This site asks a binder to cover scattered hydrophobic side chains while also satisfying the charges and exposed backbone groups that lie between them. The target is a biotin/lipoyl attachment domain-containing protein from the Bacteroidota/Chlorobiota group, and the binder is a 74-residue minibinder with a short strand and four helices. All structures here are computed, and every effect on binding is estimated from those models rather than measured.

Target sequence: MIELKPNQLVIDDTVYETKLTRKFRFRKKYEAPNPKHLNAFIPGVISDIYVKPGQHVKEGDKILILEAMKMKNTVTSEITGKVKEIKVTSGKMVTKNQLLIEFE

Starting binder: QYKNIDNSEMEKYEDLDMDELTYIAIRMINKIEDEEIAQKLSRQFIKVVRKQSPQQMALLILILQQLYGISDHQ

The two are predicted to dock like this:
Amino acid sequence: MIELKPNQLVIDDTVYETKLTRKFRFRKKYEAPNPKHLNAFIPGVISDIYVKPGQHVKEGDKILILEAMKMKNTVTSEITGKVKEIKVTSGKMVTKNQLLIEFE
Amino acid sequence: QYKNIDNSEMEKYEDLDMDELTYIAIRMINKIEDEEIAQKLSRQFIKVVRKQSPQQMALLILILQQLYGISDHQ
């Protein structure tokens, strides 16, 4: 798999690219504000939750399904740790950046 | 295979944060009537939003405008 530059996207085996403006080229890289928070990366509806408070998870473990863009998007843990609290329930609509899971 | 996307409209998007760009792209993709094209672009959209890359989201918006003829207006 070809590693894509920030000015590139692949659609149907074609690499599309553009020249970034100066402002975009020097834009600060995103960093999550709190590593113990799992936030919704996209607005959508929670359909399934696979973890419980007190459960230990490893990086990459399935946490929940967020339905958005007519797709079931598996949300996985970005950390290895223990689930402290689940802030949502199945069927809830969430907005982008809404806190879903808190880790200890 | 490589193709160049014209960047003359990039200025419209360079001051927007990732959240704003994300909602613009959602609105544009929701206008796509061809289900196969919409699904294909939705998959690319998901990959970009997971990376939190405003550069790639702006590029996706330009692609939607120039190759698929989708307006970012209401």

Each mutant is made from the baseline, the best design up to that point, and compared with it.

## Mutant 1: M18->Y

M18->Y, in helix 2, is predicted to destabilize the complex. The methionine only grazes target R27 and K96, whereas the tyrosine rests against target Y30, and new hydrogen bonds appear elsewhere. These gains do not explain the result. The starting design remains the baseline.

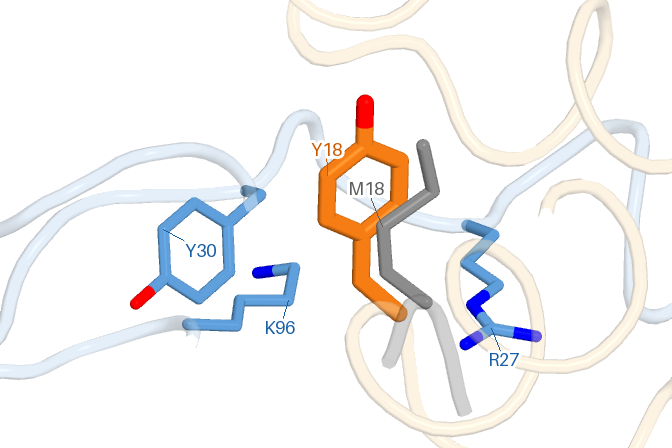
M18->Y near target R27, Y30 and K96, with the old side chain gray, the new one orange and target residues blue. The close-ups each come from a single predicted structure, whose polar contacts are dashed; a bond that most other predictions lack is treated as absent in the text.

## Mutant 2: Y2->I and N4->K

With Y2->I and N4->K in its strand, the mutant is predicted to bind more tightly. The isoleucine keeps the tyrosine's contact with target V15 and also reaches target E17. The lysine lies against that same glutamate, which the asparagine only brushed. A β-branched residue suits a strand and a positive charge suits an acidic neighbor, so either replacement could be responsible. Both enter the baseline.

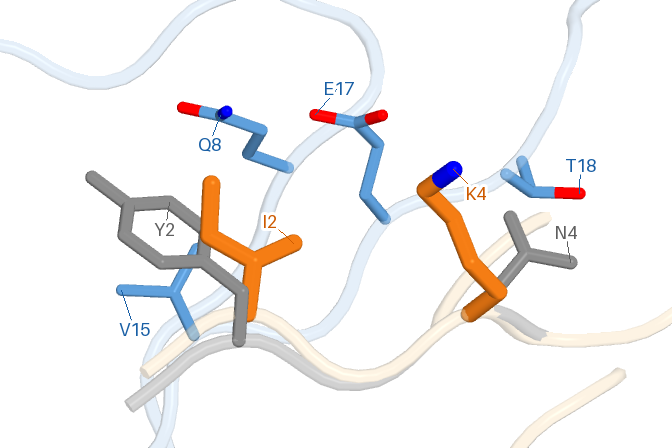
Y2->I and N4->K beside target V15, E17 and T18.

## Mutant 3: I5->F and N7->Q

The loop replacements I5->F and N7->Q are predicted to weaken binding and are dropped. Phenylalanine preserves the packing against target Y16 and the backbone hydrogen bonds. Glutamine spreads along target K19, L20 and T21, moving the asparagine's hydrogen bond from the backbone of K19 to that of L20. The longer amide may fit this loop less well, though the bulkier ring could also be at fault.

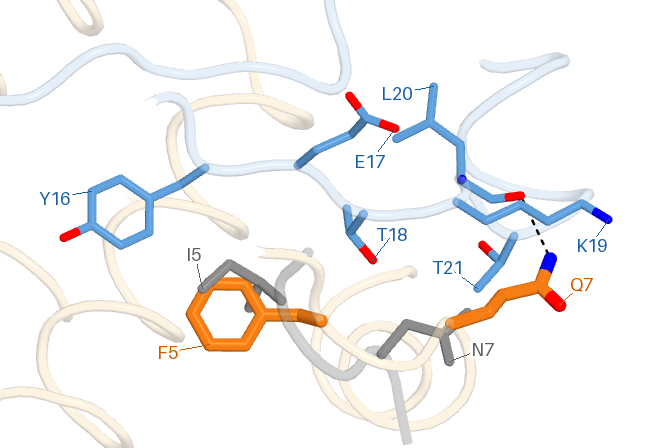
I5->F and N7->Q along the target segment from Y16 to T21.

## Mutant 4: L62->Y

A mutant carrying L62->Y in helix 4 is predicted to bind more weakly, so leucine stays. Its marginal contact with target T18 gives way to no lasting contact, while binder M10 loses target T21 and binder Y13 loses target F24. The larger ring may disturb the seating of helix 1.

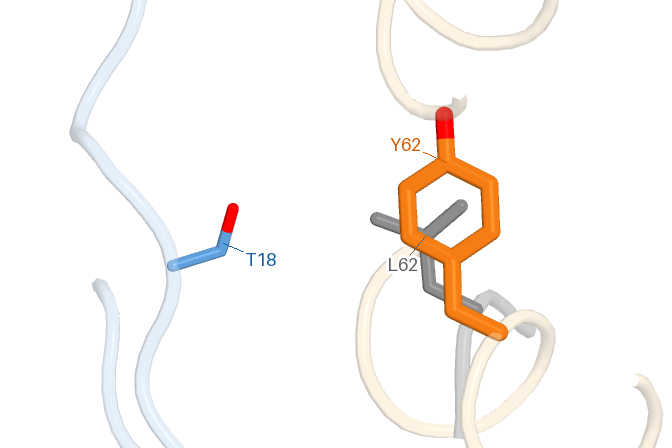
L62->Y near target T18.

## Mutant 5: Q55->E and L60->Y

Together, Q55->E and L60->Y in helix 4 are predicted to destabilize the complex, and neither is kept. Position 60 contacts target L9 with either side chain. Glutamate still sits among target P6, L20 and F24, but the glutamine's hydrogen bond to the F24 backbone is gone. A carboxylate cannot donate that bond, which is a plausible cost, although its effect is not isolated here.

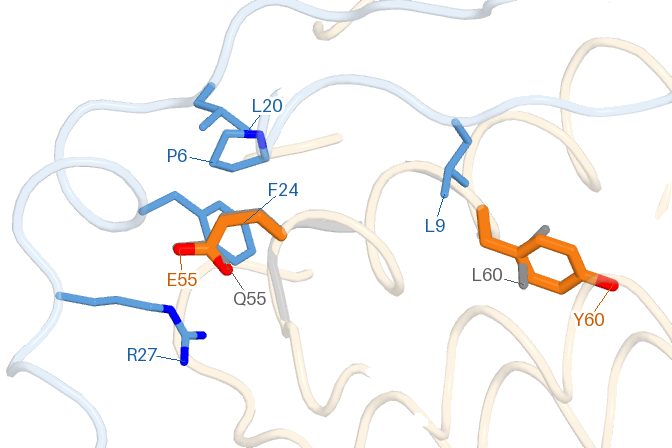
Q55->E and L60->Y with target P6, L9, L20 and F24.

## Mutant 6: E14->M and S42->A

Combining E14->M in helix 1 with S42->A in helix 3 gives much weaker predicted binding, and the baseline stands. Methionine gives up the glutamate's hydrogen bond to target T21 and shifts toward target R22 and R25. Binder M10 loses target L20, T21 and F24, suggesting that helix 1 slips. The alanine keeps the serine's contact with target M69 and adds M71.

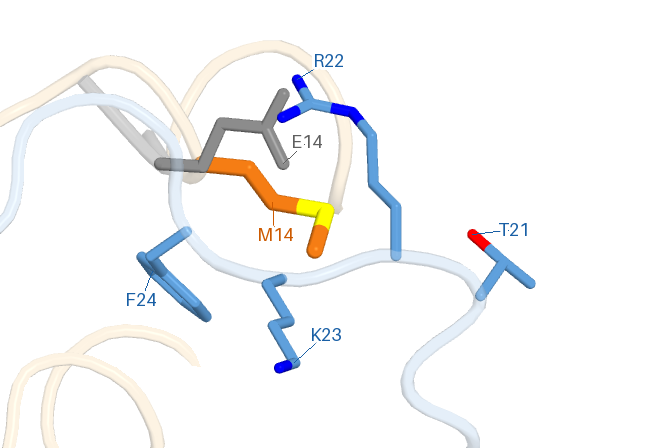
E14->M beside target T21, R22, K23 and F24.

## Mutant 7: T22->S and I46->M

T22->S in helix 2 and I46->M in helix 3 are predicted to destabilize the complex greatly. Serine, lacking threonine's methyl group, no longer holds against target K96. Methionine leaves target F41, the isoleucine's partner, for target I42 and N73. Both replacements remove a compact branched side chain, and either loss may matter. Neither is carried forward.

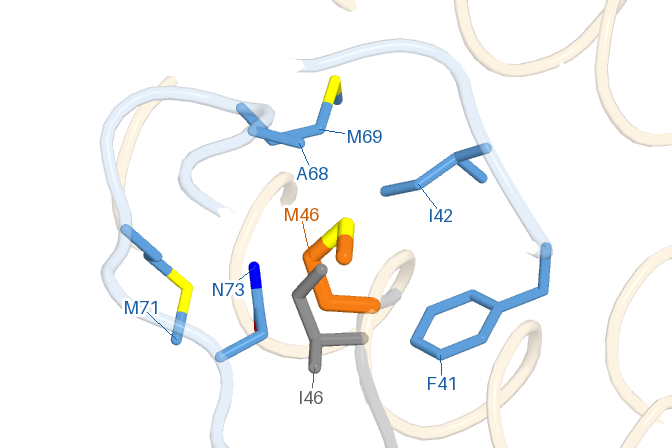
I46->M among target F41, I42, M71 and N73.

## Mutant 8: D15->N and F45->H

With D15->N in a loop and F45->H in helix 3, the mutant is predicted to bind far more weakly and is set aside. The aspartate's salt bridge to target K23 becomes a hydrogen bond. Histidine abandons the phenylalanine's hydrophobic partners, target I42 and M69, and only skims target I11 in an altered pose. Lost charge pairing and lost nonpolar packing could both contribute.

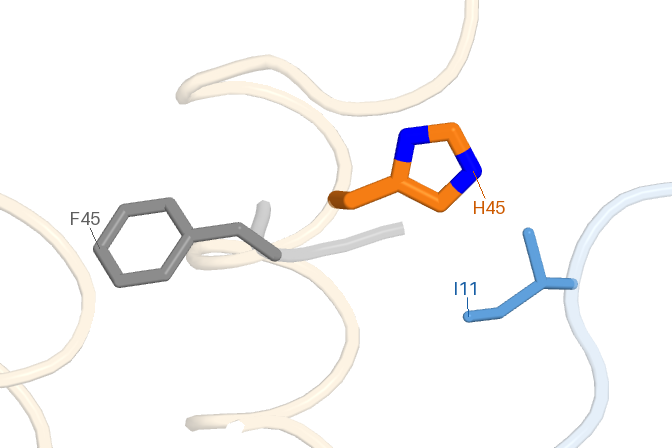
F45->H near target I11, with the old binder laid onto the new pose.

## Mutant 9: E14->L

On its own, E14->L in helix 1 is predicted to destabilize the complex severely. Leucine still touches target K23 and F24, and its backbone bonds to target R27, but its side chain cannot hydrogen-bond to target T21. Binder N7, M10 and Y13 also lose packing. The glutamate, which stays, probably positions this whole stretch through its polar tip.

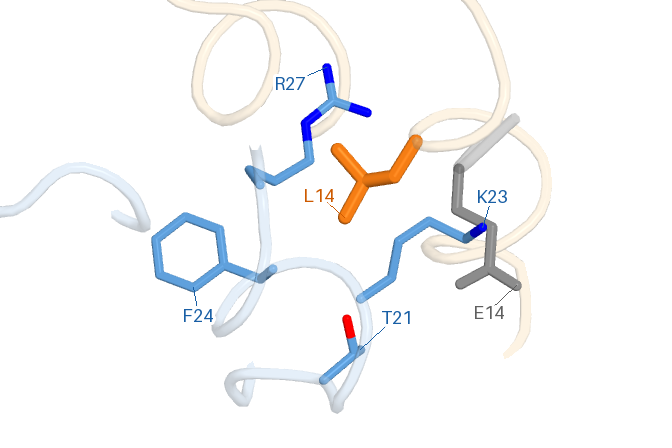
E14->L with target T21, K23, F24 and R27.

## Mutant 10: I5->Q and E14->W

Pairing I5->Q in the first loop with E14->W in helix 1 is predicted to make binding much weaker, so the baseline holds. Position 5 keeps target Y16 and E17 but loses its backbone hydrogen bond to target T18. Tryptophan retains only target F24. Like methionine and leucine at this position, it lacks the bond to target T21, a likely common cause.

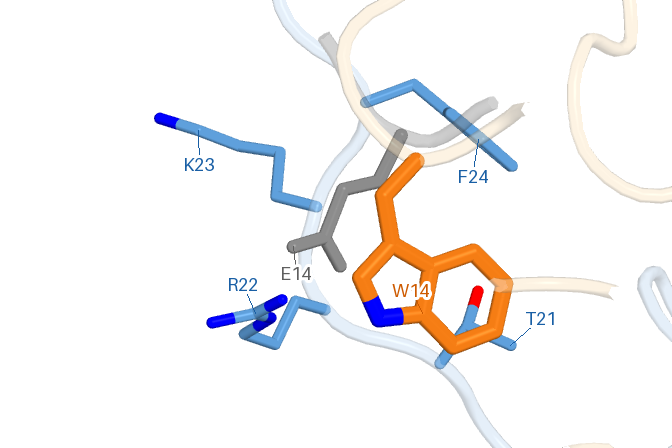
E14->W beside target T21, R22, K23 and F24.

## Mutant 11: Y13->V and K40->N

Y13->V in helix 1 and K40->N in helix 3 yield a mutant predicted to bind more weakly. Valine scarcely reaches target F24, against which the tyrosine rested. Asparagine hydrogen-bonds to target D12 but forfeits the lysine's salt bridge there and its packing against target I11. Both side chains may simply be too short, and neither is adopted.

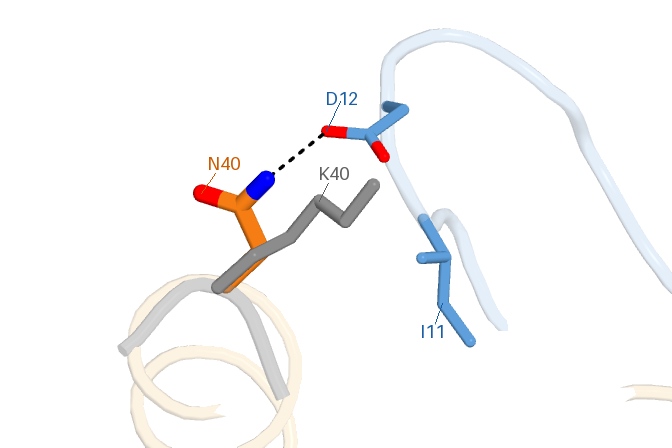
K40->N next to target I11 and D12.

## Mutant 12: Q56->L

In helix 4, Q56->L is predicted to destabilize the complex and is not retained. Glutamine lies against target P6 and L9 and hydrogen-bonds to the backbone of target Q8. Leucine contacts target N7, Q8 and L9 without that bond. Nonpolar contact alone seems a poor substitute beside exposed backbone.

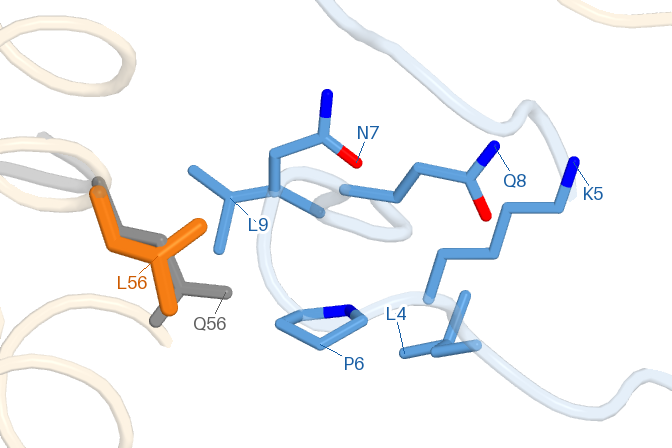
Q56->L with target P6, N7, Q8 and L9.

## Mutant 13: Q56->Y

Q56->Y, at the same position, gives weaker predicted binding. Tyrosine keeps target P6 and L9 but bonds to the backbone of target L4 and K5 instead of Q8. Both replacements here lose that Q8 bond and separate binder Q55 from target P6, so the glutamine's particular reach appears to matter. It remains in the baseline.

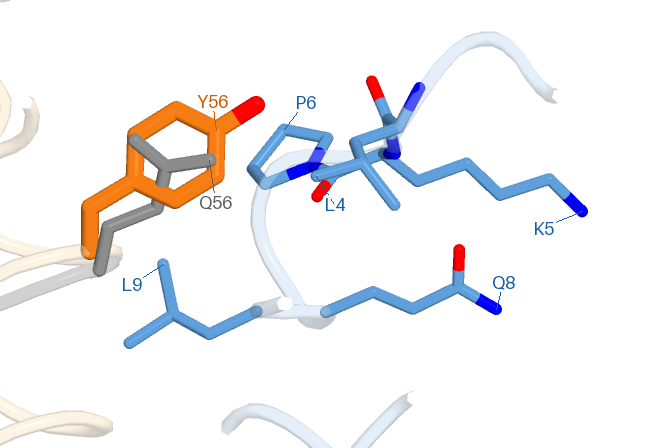
Q56->Y with target L4, K5, P6, Q8 and L9.

## Mutant 14: Q55->L

The helix 4 mutant Q55->L is predicted to bind more weakly and is discarded. Leucine preserves contact with target P6, L20 and F24 and adds N7, but loses the hydrogen bond to the F24 backbone. Glutamate loses the same bond, which suggests that this position needs a donor as well as a fitting shape.

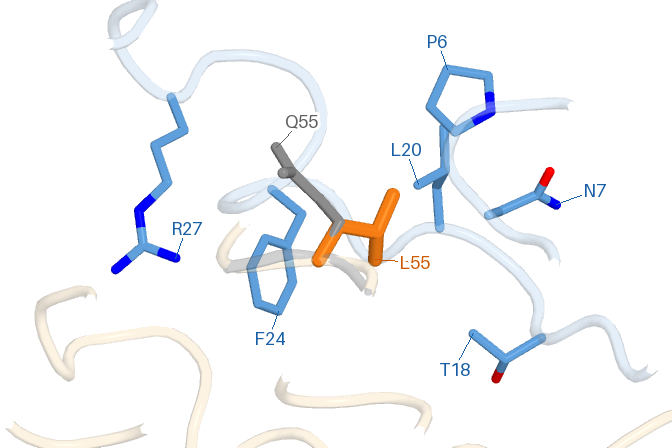
Q55->L among target P6, N7, L20 and F24.

## Mutant 15: N30->F and S42->M

N30->F in helix 2, made with S42->M in helix 3, is predicted to destabilize the complex strongly. Phenylalanine reaches target M69 from a position that had no stable contact, while position 42 moves from M69 to target M71 and N73. Helix 2 loses contacts with target P43, K96 and N97. The added bulk may push the binder out of place, and both replacements are dropped.

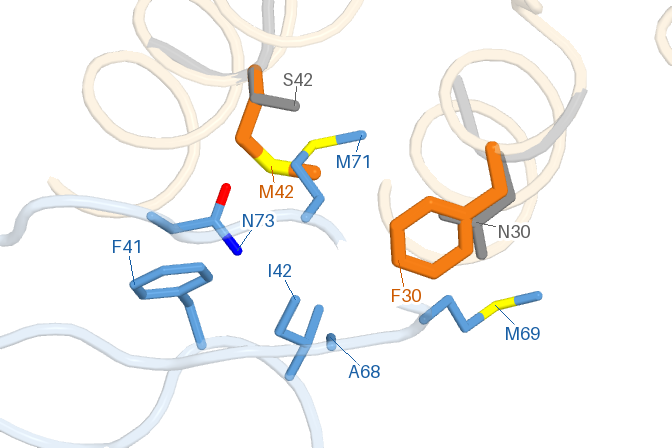
S42->M and N30->F near target M69, M71 and N73, with the old binder laid onto the new pose.

## Mutant 16: F45->I and Q52->N

With F45->I in helix 3 and Q52->N in the following loop, predicted binding is far weaker, leaving the baseline unchanged. Isoleucine fails to reach target I42 and M69. Asparagine loses the glutamine's contact with target Y30 and its hydrogen bond to target K96, and merely brushes target E31. Hydrophobicity without reach may be insufficient at position 45, though the shortened amide could share the blame.

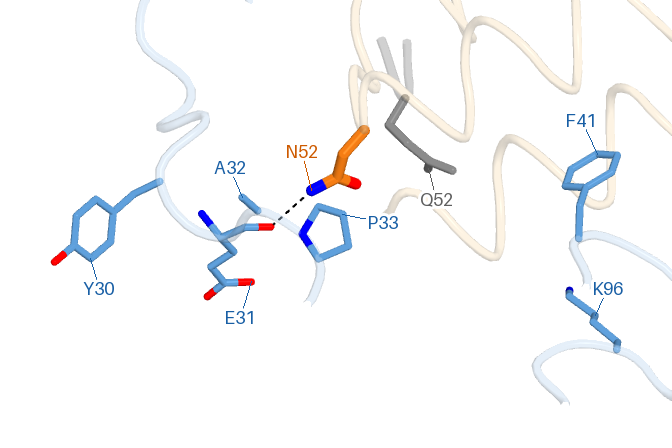
Q52->N near target Y30, E31 and K96.

## Mutant 17: P54->A

P54->A, early in helix 4, is predicted to stabilize the complex and joins the baseline. Alanine contacts target R27, as proline did. Binder K4 gains a salt bridge to target E17, but that bridge also appears in several mutants predicted to bind more weakly, so the contacts do not settle the cause. Removing proline's rigid ring may let the helix sit more comfortably.

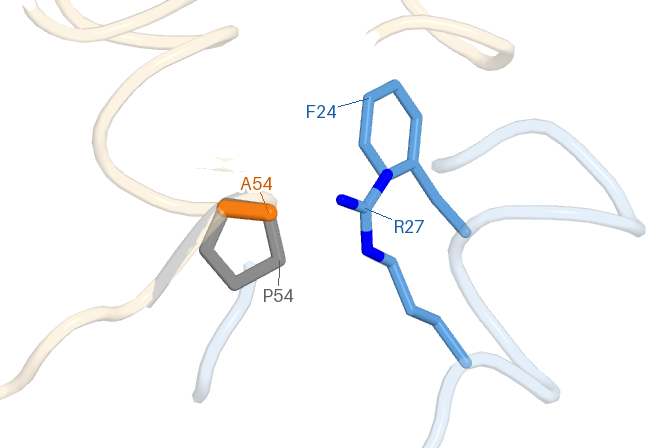
P54->A beside target F24 and R27.

## Mutant 18: E35->K

E35->K in helix 3 leaves predicted binding essentially unchanged. Neither side chain has a persistent partner on the target, which probably explains why the charge reversal is tolerated. The baseline keeps glutamate.

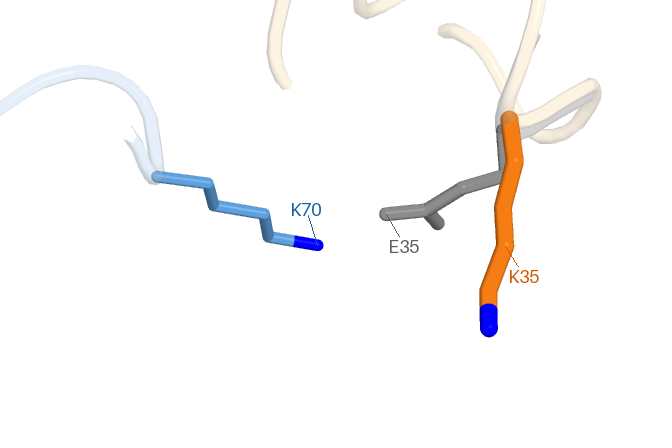
E35->K near target K70.

## Mutant 19: N7->D

The loop mutant N7->D is predicted to bind much more weakly and is rejected. Aspartate touches target T18 and K19 but loses the asparagine's hydrogen bond to the K19 backbone. Binder I5 also loses its bond to target T18, and binder M10 parts from target L20 and T21. Because the shape hardly changes, the likely cause is the exchange of a hydrogen-bond donor for a negative charge.

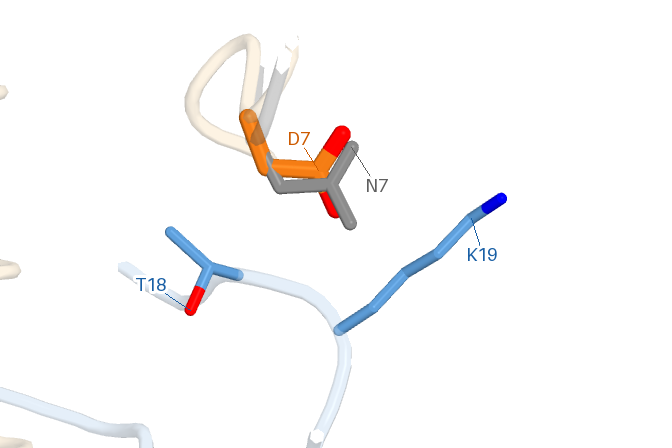
N7->D beside target T18 and K19.

## What the target wants

The best design carries Y2->I, N4->K and P54->A, and is predicted to bind far more tightly than the starting binder, with a confidently modelled interface.

Final binder: QIKKIDNSEMEKYEDLDMDELTYIAIRMINKIEDEEIAQKLSRQFIKVVRKQSAQQMALLILILQQLYGISDHQ

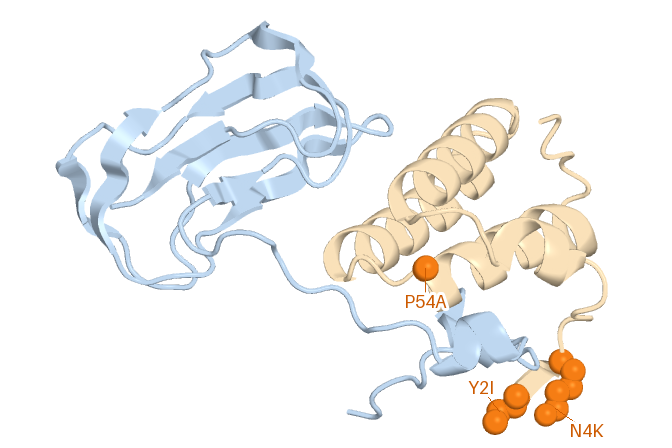
The final complex, with the target pale blue, the binder pale orange and the side chains that differ from the start as orange spheres.

The predictions favor a binder strand that pairs with the backbone of target V15 and E17, with isoleucine at position 2 and lysine at position 4 supported as a pair. They also favor precisely placed polar side chains. The amides of binder N7, Q55 and Q56 bond to the backbone of target K19, F24 and Q8, respectively, and binder E14 bonds to target T21. Single replacements support all four positions, with the largest predicted penalties at N7 and E14. Alanine is preferred to proline at binder position 54.

Hydrophobic cover in the model comes from binder M10 and Y13 on target F24, binder L59, L60 and I63 on target L9, binder F45 on target I42 and M69, and binder I46 on target F41. Binder D15, D19 and K40 supply opposite charges to target K23, K96 and D12. These are sensible to preserve, though each is either untested or changed only alongside another residue.

The predictions argue against turning the polar anchors into hydrophobic residues, exchanging backbone-binding amides for acids, shortening side chains that already reach a partner, and adding bulk near target M69 or at marginal binder positions such as 18 and 62.